# Mutating a minibinder against 7,8-dihydroneopterin aldolase

The target is 7,8-dihydroneopterin aldolase, a folate biosynthesis enzyme, from an unclassified Lentisphaerota bacterium. The site is a mostly helical surface bordered by loops.

Target sequence: MDKIIIRQLELNCIIGCNPEERLAPRKLLATITLMTDTRPAATSDNLKDTVNYAALSRRLRNYAATTNFHLLETLAEQLATHCLSTPGVQGVTVVLDKPDCISQAKGAAVEITRP

Starting binder, 94 residues: LILSPRERRIIEELIRELEAQGVKSEADARIVATFRALLRGDEAEARRAYEELEAMDADEDDDTRVIHIMLDVAMLGQITERGLQMAEDWIERQ

Predicted structure:
């Protein structure tokens, strides 16, 4: 299955369980891998025949900006659901990276694939 | 999408604010058209107008960023309490 990859999309949202995390948004990095057939667009060279990943990225950023989940898993699930509702997307892998949230690590991440 | 009374009121106020500033671009017109279709419950027309807006690939204006956020989350069917508060705060500042 062909894939379109949005690399390290910056999301700014309220996320986490600590009280200080509930007060202000912080940066997450989302890598979105869309499973879709790219051959129609490659044949036509027409934007209408591909997934509009720029528009999808904007929608995901805007959605996340309005969220305040506690768990990365919860947000990642919602992002995957929104990706799957996009015409042409047959599957999605979401890697949601929370930088600098663990002492002596570069961060923590969750990876989910749906279906 | 079924809009609550609060969601409807906020969307109506967002339209009012955008029209008060003057609908000066085709993108502004499509934003208003999408919101009005949502208020009427005309999901097909809302989707058509929204897709036309996306095809324009217009740059977001910082002054109207909250309007774009609300449009996107409304079309996703996922308006949150935090989103409504952001919109209310923006309206108050106008």
């Amino acid at each position: 299955m062909d894939k379109i990859i949005i690399r390290q999309l910056e999301l700014n949202c309220i996320i986490g369980c600590n009280p200080e995390e509930r007060l202000a948004p912080r940066k997450l990095l989302a890598t979105i891998t869309l499973m879709t057939d790219t051959r129609p667009a490659a044949t036509s060279d027409n934007l209408k025949d591909t997934v509009n990943y720029a528009a999808l990225s904007r929608r995901l950023r805007n959605y996340a900006a309005t969220t305040n989940f506690h768990l990365l898993e919860t947000l990642a699930e919602q992002l995957a659901t929104h990706c799957l509702s996009t015409p042409g997307v047959q599957g999605v892998t979401v890697v949601l990276d929370k930088p600098d949230c663990i002492s002596q690590a570069k961060g923590a991440a969750v990876e989910i694939t749906r279906p | 999408l079924i809009l609550s009374p609060r969601e409807r009121r906020i969307i109506e106020e967002l339209i009012r604010e955008l029209e008060a500033q003057g609908v000066k671009s085709e993108a502004d017109a499509r934003i208003v058209a999408t919101f009005r279709a949502l208020l009427r419950g005309d999901e097909a027309e809302a989707r058509r107008a929204y897709e036309e807006l996306e095809a324009m690939d217009a740059d977001e204006d910082d002054d109207t960023r909250v309007i774009h956020i609300m449009l996107d989350v409304a079309m996703l069917g996922q308006i949150t309490e935090r989103g409504l508060q952001m919109a209310e705060d923006w309206i108050e500042r106008q």

One target helix presents Arg58, Arg59, Arg61, Asn62, Tyr63 and Thr66, with His82 on another helix nearby. The binder approaches with helices 3, 4 and 5 and their connecting loops.

All structures and outcomes here are computed, and nothing was measured in a lab. Each step mutates the binder and is compared with the working design, the best one so far.

## Step 1: glutamate 54 to aspartate

The result is a predicted gain. On binder helix 3, Asp54 keeps the glutamate's salt bridges to target Arg58 and Arg59 and its contact with Ala55. Binder His68 also gains a hydrogen bond to target Arg58. The shorter acid may fit these arginines better, and it enters the working design.

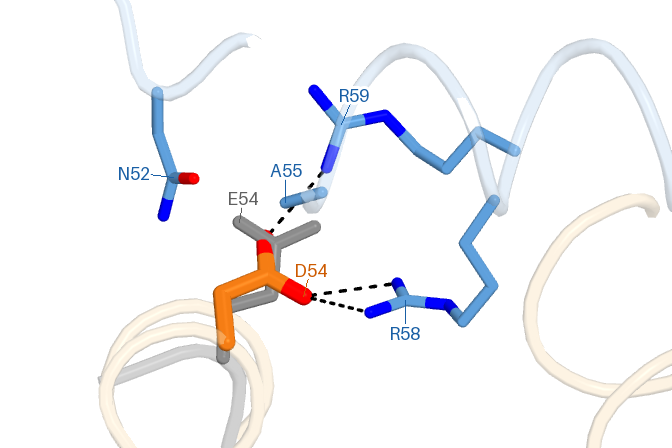
Glutamate 54 to aspartate near target Ala55, Arg58 and Arg59, with the old side chain gray, the new one orange and target residues blue. In every panel, a dashed line is a polar contact in that particular model; some don't hold up in repeat predictions, and the text doesn't count them.

## Step 2: leucine 76 to methionine, threonine 80 to leucine, glutamate 92 to alanine

Predicted affinity rises. On helix 4, flexible Met76 keeps the contacts with target Tyr63 and His82 and adds Arg59. Loop position 80 trades hydrogen bonds to target Thr66 for packing against Tyr63 and Thr67. Position 92, on helix 5, stays out of contact, and binder His68 releases target Arg58. Broader nonpolar packing may explain the gain, and all three mutations carry forward.

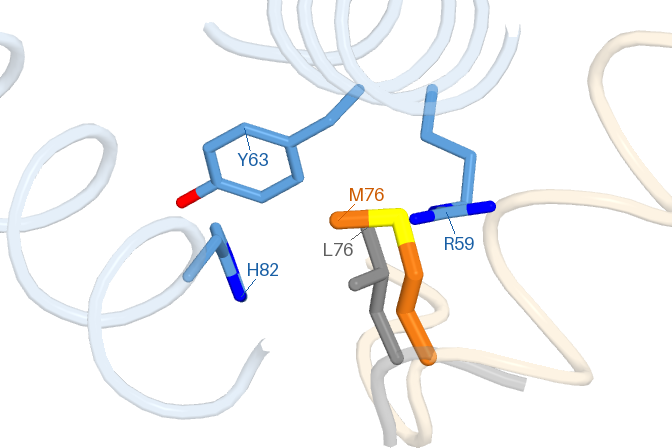
Leucine 76 to methionine, with target Arg59, Tyr63 and His82.

## Step 3: aspartate 59 to glutamate, isoleucine 67 to proline, glutamine 78 to glutamate

The calculation finds essentially no difference. Binder positions 59 (loop) and 67 (helix 4) have no lasting target contact before or after. Loop residue Glu78 lies against target Tyr63 and His82, as the similarly shaped glutamine does. The working design stands.

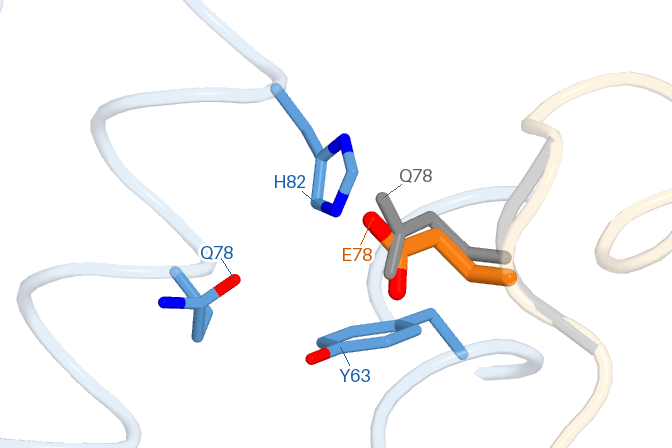
Binder glutamine 78 to glutamate, with the target's Tyr63, Gln78 and His82.

## Step 4: histidine 68 to phenylalanine

Predicted affinity holds level. On helix 4, the histidine only grazes target Asn62, while phenylalanine rests against Arg58. Aromatic rings often pair well with arginine, but this contact brings no evident advantage, so histidine stays.

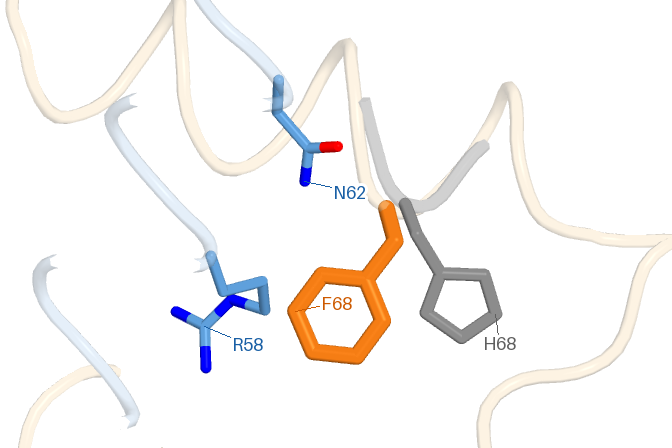
Histidine 68 to phenylalanine, with target Arg58 and Asn62.

## Step 5: tyrosine 50 to lysine, glutamine 78 to phenylalanine, leucine 80 to isoleucine

A large predicted loss follows. On helix 3, Tyr50 hydrogen-bonds to target Arg58 and leans on Arg59; lysine does neither and brings positive charge near both. Phe78 keeps its predecessor's partners, while Ile80 exchanges target Tyr63 for Thr66. Binder Asp72 also loses its salt bridge to target Arg58. The lysine is a plausible cause, but is not tested alone.

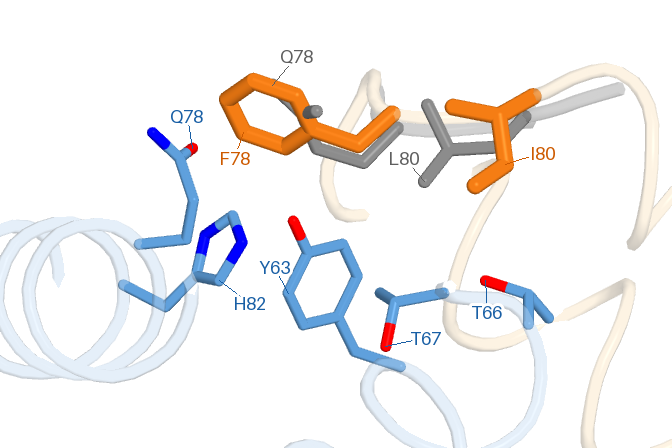
Glutamine 78 to phenylalanine and leucine 80 to isoleucine, with target Tyr63, Thr66, Thr67 and His82.

## Step 6: aspartate 54 to alanine, leucine 80 to methionine

The pair is disfavored by the calculation. Uncharged Ala54 cannot form the salt bridges to target Arg58 and Arg59, and only brushes the surface. Met80 keeps target Thr67 but swaps Tyr63 for Phe69. Either change could be responsible.

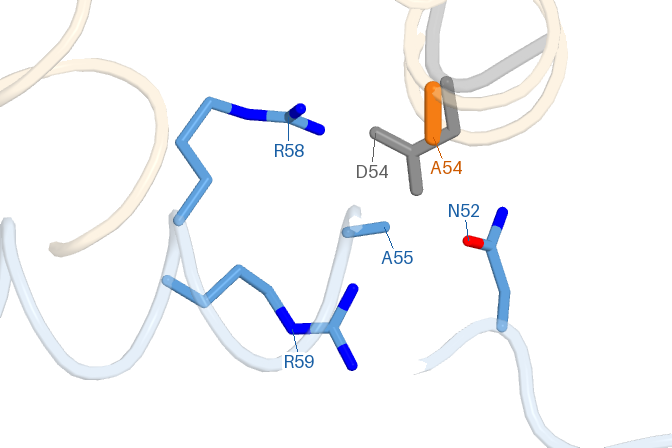
Aspartate 54 to alanine, with target Asn52, Ala55, Arg58 and Arg59.

## Step 7: aspartate 54 to glutamate, methionine 76 to glycine, glycine 83 to isoleucine

Predicted affinity falls sharply, and the binder cannot be placed reliably. Glu54 reverses step 1. Gly76 removes the side chain spanning target Arg59, Tyr63 and His82. Ile83 adds bulk on helix 5, where glycine just reaches target Thr66. Lost packing and crowding are both possible explanations.

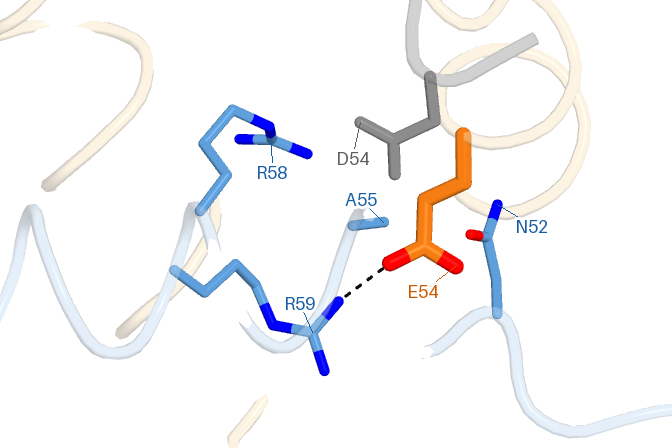
Aspartate 54 to glutamate, with target Asn52, Ala55, Arg58 and Arg59.

## Step 8: arginine 65 to asparagine, isoleucine 69 to leucine, methionine 76 to glycine

These helix 4 mutations give a predicted loss. Position 65 has no stable contact either way, and Leu69 keeps target Asn62 while adding Thr66. Gly76 loses all the methionine's contacts, and binder Gln78 leaves target His82. Both variants with Gly76 fare worse, suggesting that this position needs a substantial side chain.

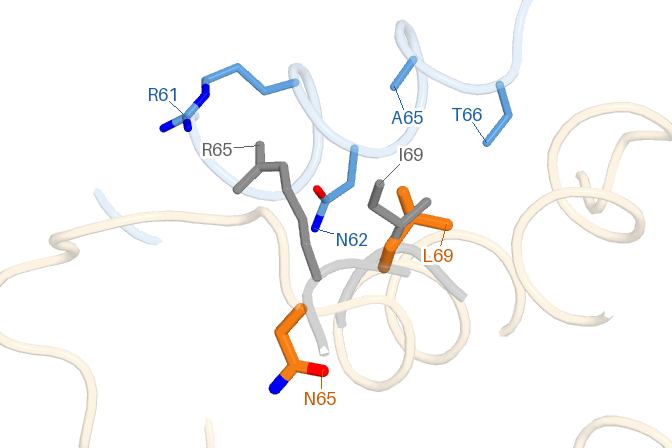
Isoleucine 69 to leucine and arginine 65 to asparagine, with target Arg61, Asn62, Ala65 and Thr66.

## Step 9: glutamate 60 to arginine, glutamine 78 to alanine

The calculation favors this pair of loop mutations. Glu60 only skims target Arg58 and Asn62, and Arg60 makes no persistent contact. Ala78 keeps target Tyr63 but gives up His82. Binder His68 regains its hydrogen bond to target Arg58, but that also happens in steps 3 and 8 without a gain, so the contacts leave this result unexplained. Both mutations join the working design.

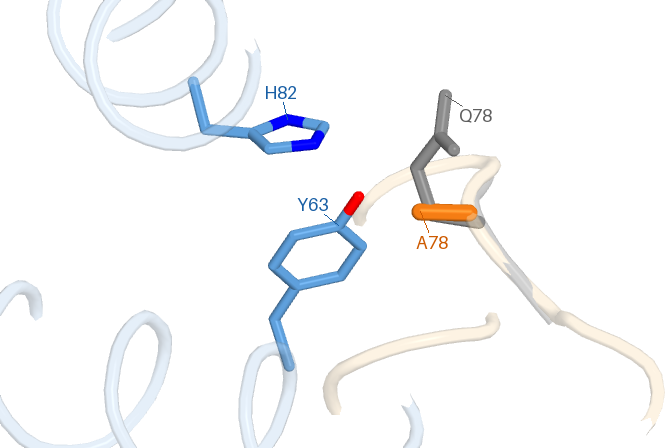
Glutamine 78 to alanine, with target Tyr63 and His82.

## Step 10: tyrosine 50 to glutamine, isoleucine 69 to histidine

The predicted loss is large, with no dependable binding arrangement. In the working design, Tyr50 lies against target Arg59 and Ile69 against Asn62. Both replacements are more polar and differently shaped, which may undo that packing.

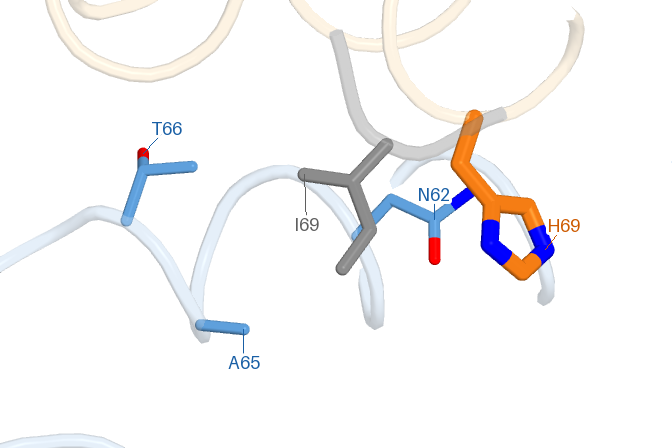
Isoleucine 69 to histidine, with target Asn62, Ala65 and Thr66.

## Step 11: aspartate 57 to glutamate, aspartate 59 to alanine, leucine 80 to phenylalanine

Predicted affinity falls with these loop mutations. Position 57 loses a faint contact with target Ala54. Ala59 removes a salt bridge that the working design now makes to target Arg61, while Phe80 retains target Tyr63 and Thr67. Binder Arg60 also comes close to target Arg58, so poorer charge matching may contribute.

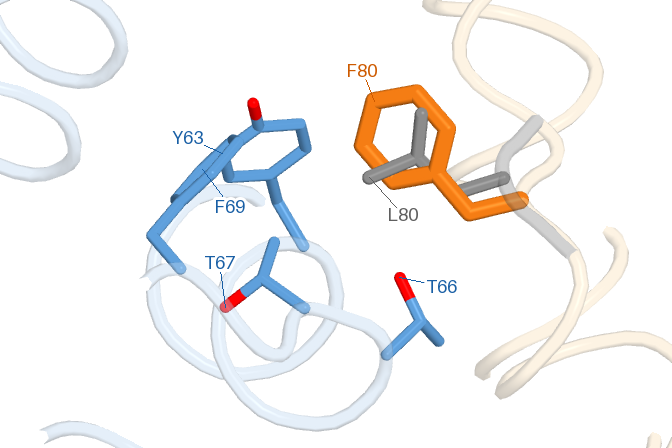
Leucine 80 to phenylalanine, with target Tyr63, Thr66, Thr67 and Phe69.

## Step 12: arginine 82 to tyrosine

The prediction is about unchanged. On helix 5, tyrosine keeps the packing against target Ile14 and Thr66 and adds Asn68, but loses the hydrogen bond to the Ala65 backbone. Side-chain bulk may matter more here than charge. Arginine stays.

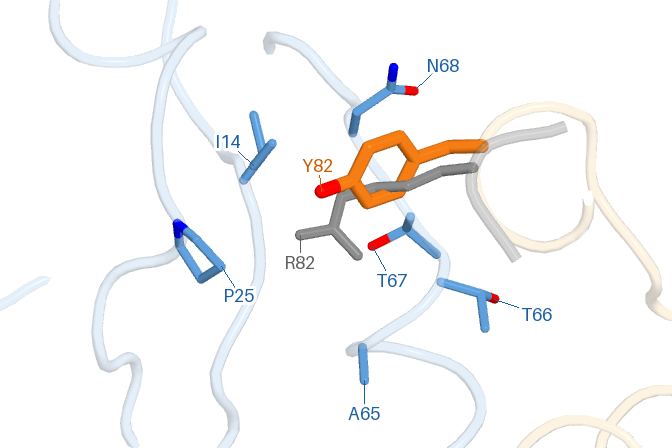
Arginine 82 to tyrosine, with target Ile14, Ala65, Thr66 and Asn68.

## Step 13: tyrosine 50 to phenylalanine, aspartate 72 to glycine, arginine 82 to methionine

The calculation strongly disfavors this set and finds no convincing placement. Phe50 lacks the tyrosine hydroxyl, and Met82 cannot make the arginine's hydrogen bond. Gly72, on helix 4, removes an acid that salt-bridges target Arg58, contacts Arg59 and hydrogen-bonds to Asn62. That removal seems the likeliest cause, though it is not isolated.

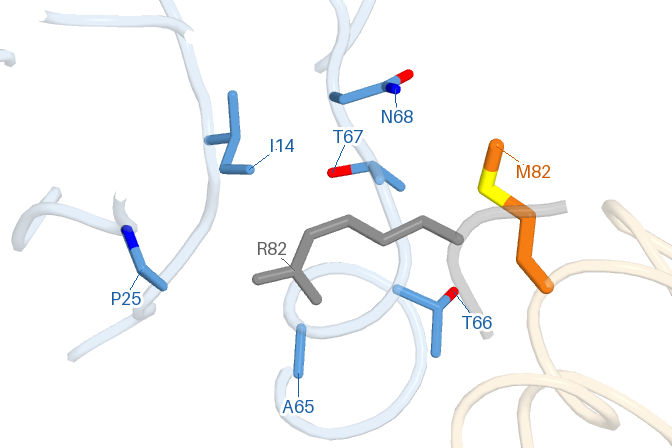
Arginine 82 to methionine, overlaid on the earlier design's pose, with target Ile14, Ala65, Thr66 and Asn68.

## Step 14: aspartate 54 to serine, aspartate 72 to histidine, alanine 78 to lysine

Predicted affinity drops steeply, leaving the binder's position uncertain. Both acids that pair with target Arg58 are gone, and lysine adds positive charge where alanine meets target Tyr63. Together these changes probably spoil the charge match to the arginine-rich helix.

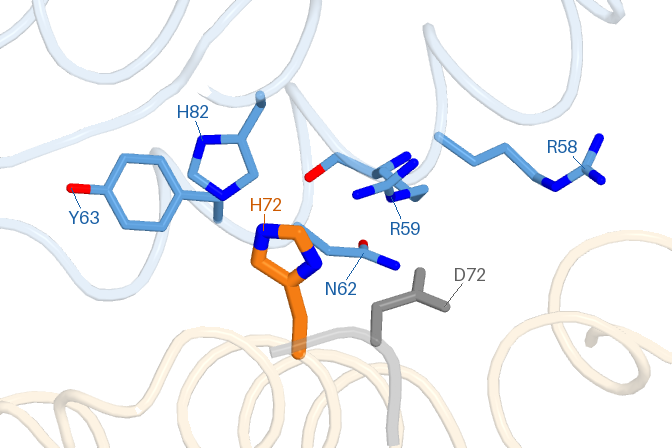
Aspartate 72 to histidine, with target Arg58, Arg59 and Asn62.

## Step 15: aspartate 57 to asparagine, valine 73 to leucine

The outcome is a predicted loss. Position 57 still just grazes target Ala54, now without a charge. On helix 4, Leu73 keeps target Tyr63 and adds Thr66, but binder Leu80 and Met86 lose their respective contacts with those residues. The larger side chain may displace its neighbors.

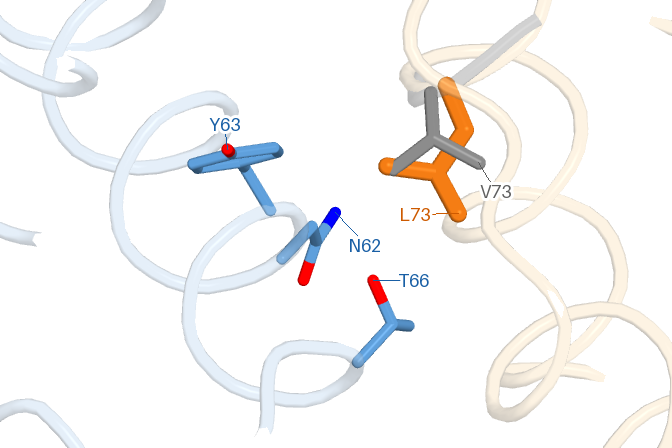
Valine 73 to leucine, with target Asn62, Tyr63 and Thr66.

## Step 16: methionine 86 to tyrosine

This mutation is disfavored by the calculation. On helix 5, methionine rests against target Thr66, whereas tyrosine finds no steady partner. Binder Asp54 also loses a backbone hydrogen bond to target Asn52. A flexible chain appears to fit here better than a rigid ring.

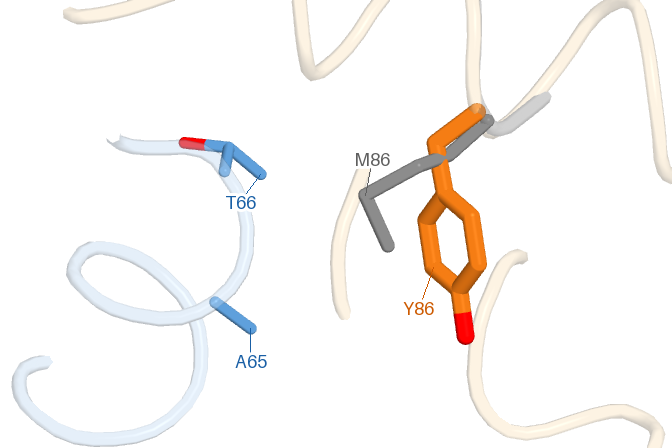
Methionine 86 to tyrosine, with target Ala65 and Thr66.

## The resulting design

The best design is that of step 9, carrying Asp54, Arg60, Met76, Ala78, Leu80 and Ala92. Its interface is confidently modelled, and its predicted gain over the start is large.

Final sequence: LILSPRERRIIEELIRELEAQGVKSEADARIVATFRALLRGDEAEARRAYEELDAMDADRDDDTRVIHIMLDVAMMGAILERGLQMAEDWIARQ

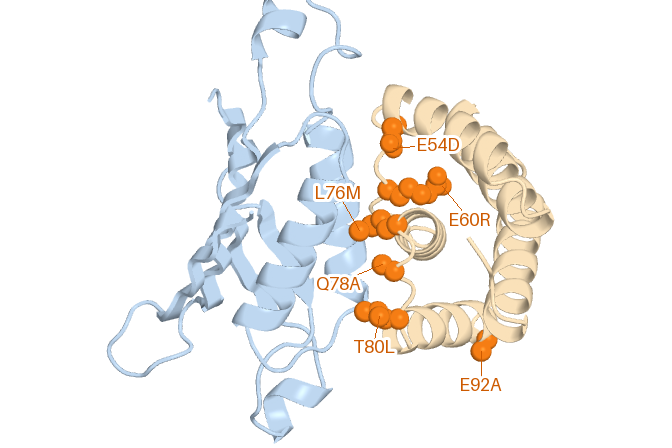
The final complex, with the target pale blue, the binder pale orange and side chains that differ from the start as orange spheres.

## What this target wants from a binder

The predictions favor acids facing the target's arginines: binder Asp54 against Arg58 and Arg59, Asp72 against Arg58 and Asn62, and perhaps Asp59 against Arg61.

They also favor well-fitted packing. Binder Val73, Met76, Ala78 and Leu80 surround target Tyr63, while binder Tyr50, Ile69 and Met86 meet target Arg59, Asn62 and Thr66, respectively. Binder position 68 tolerates histidine or phenylalanine, and position 82 arginine or tyrosine.

The calculation disfavors tyrosine at binder position 86. It also argues against removing the paired acids, replacing Tyr50, putting glycine at 76 or enlarging Val73, though those lessons come from combined mutations and are less certain.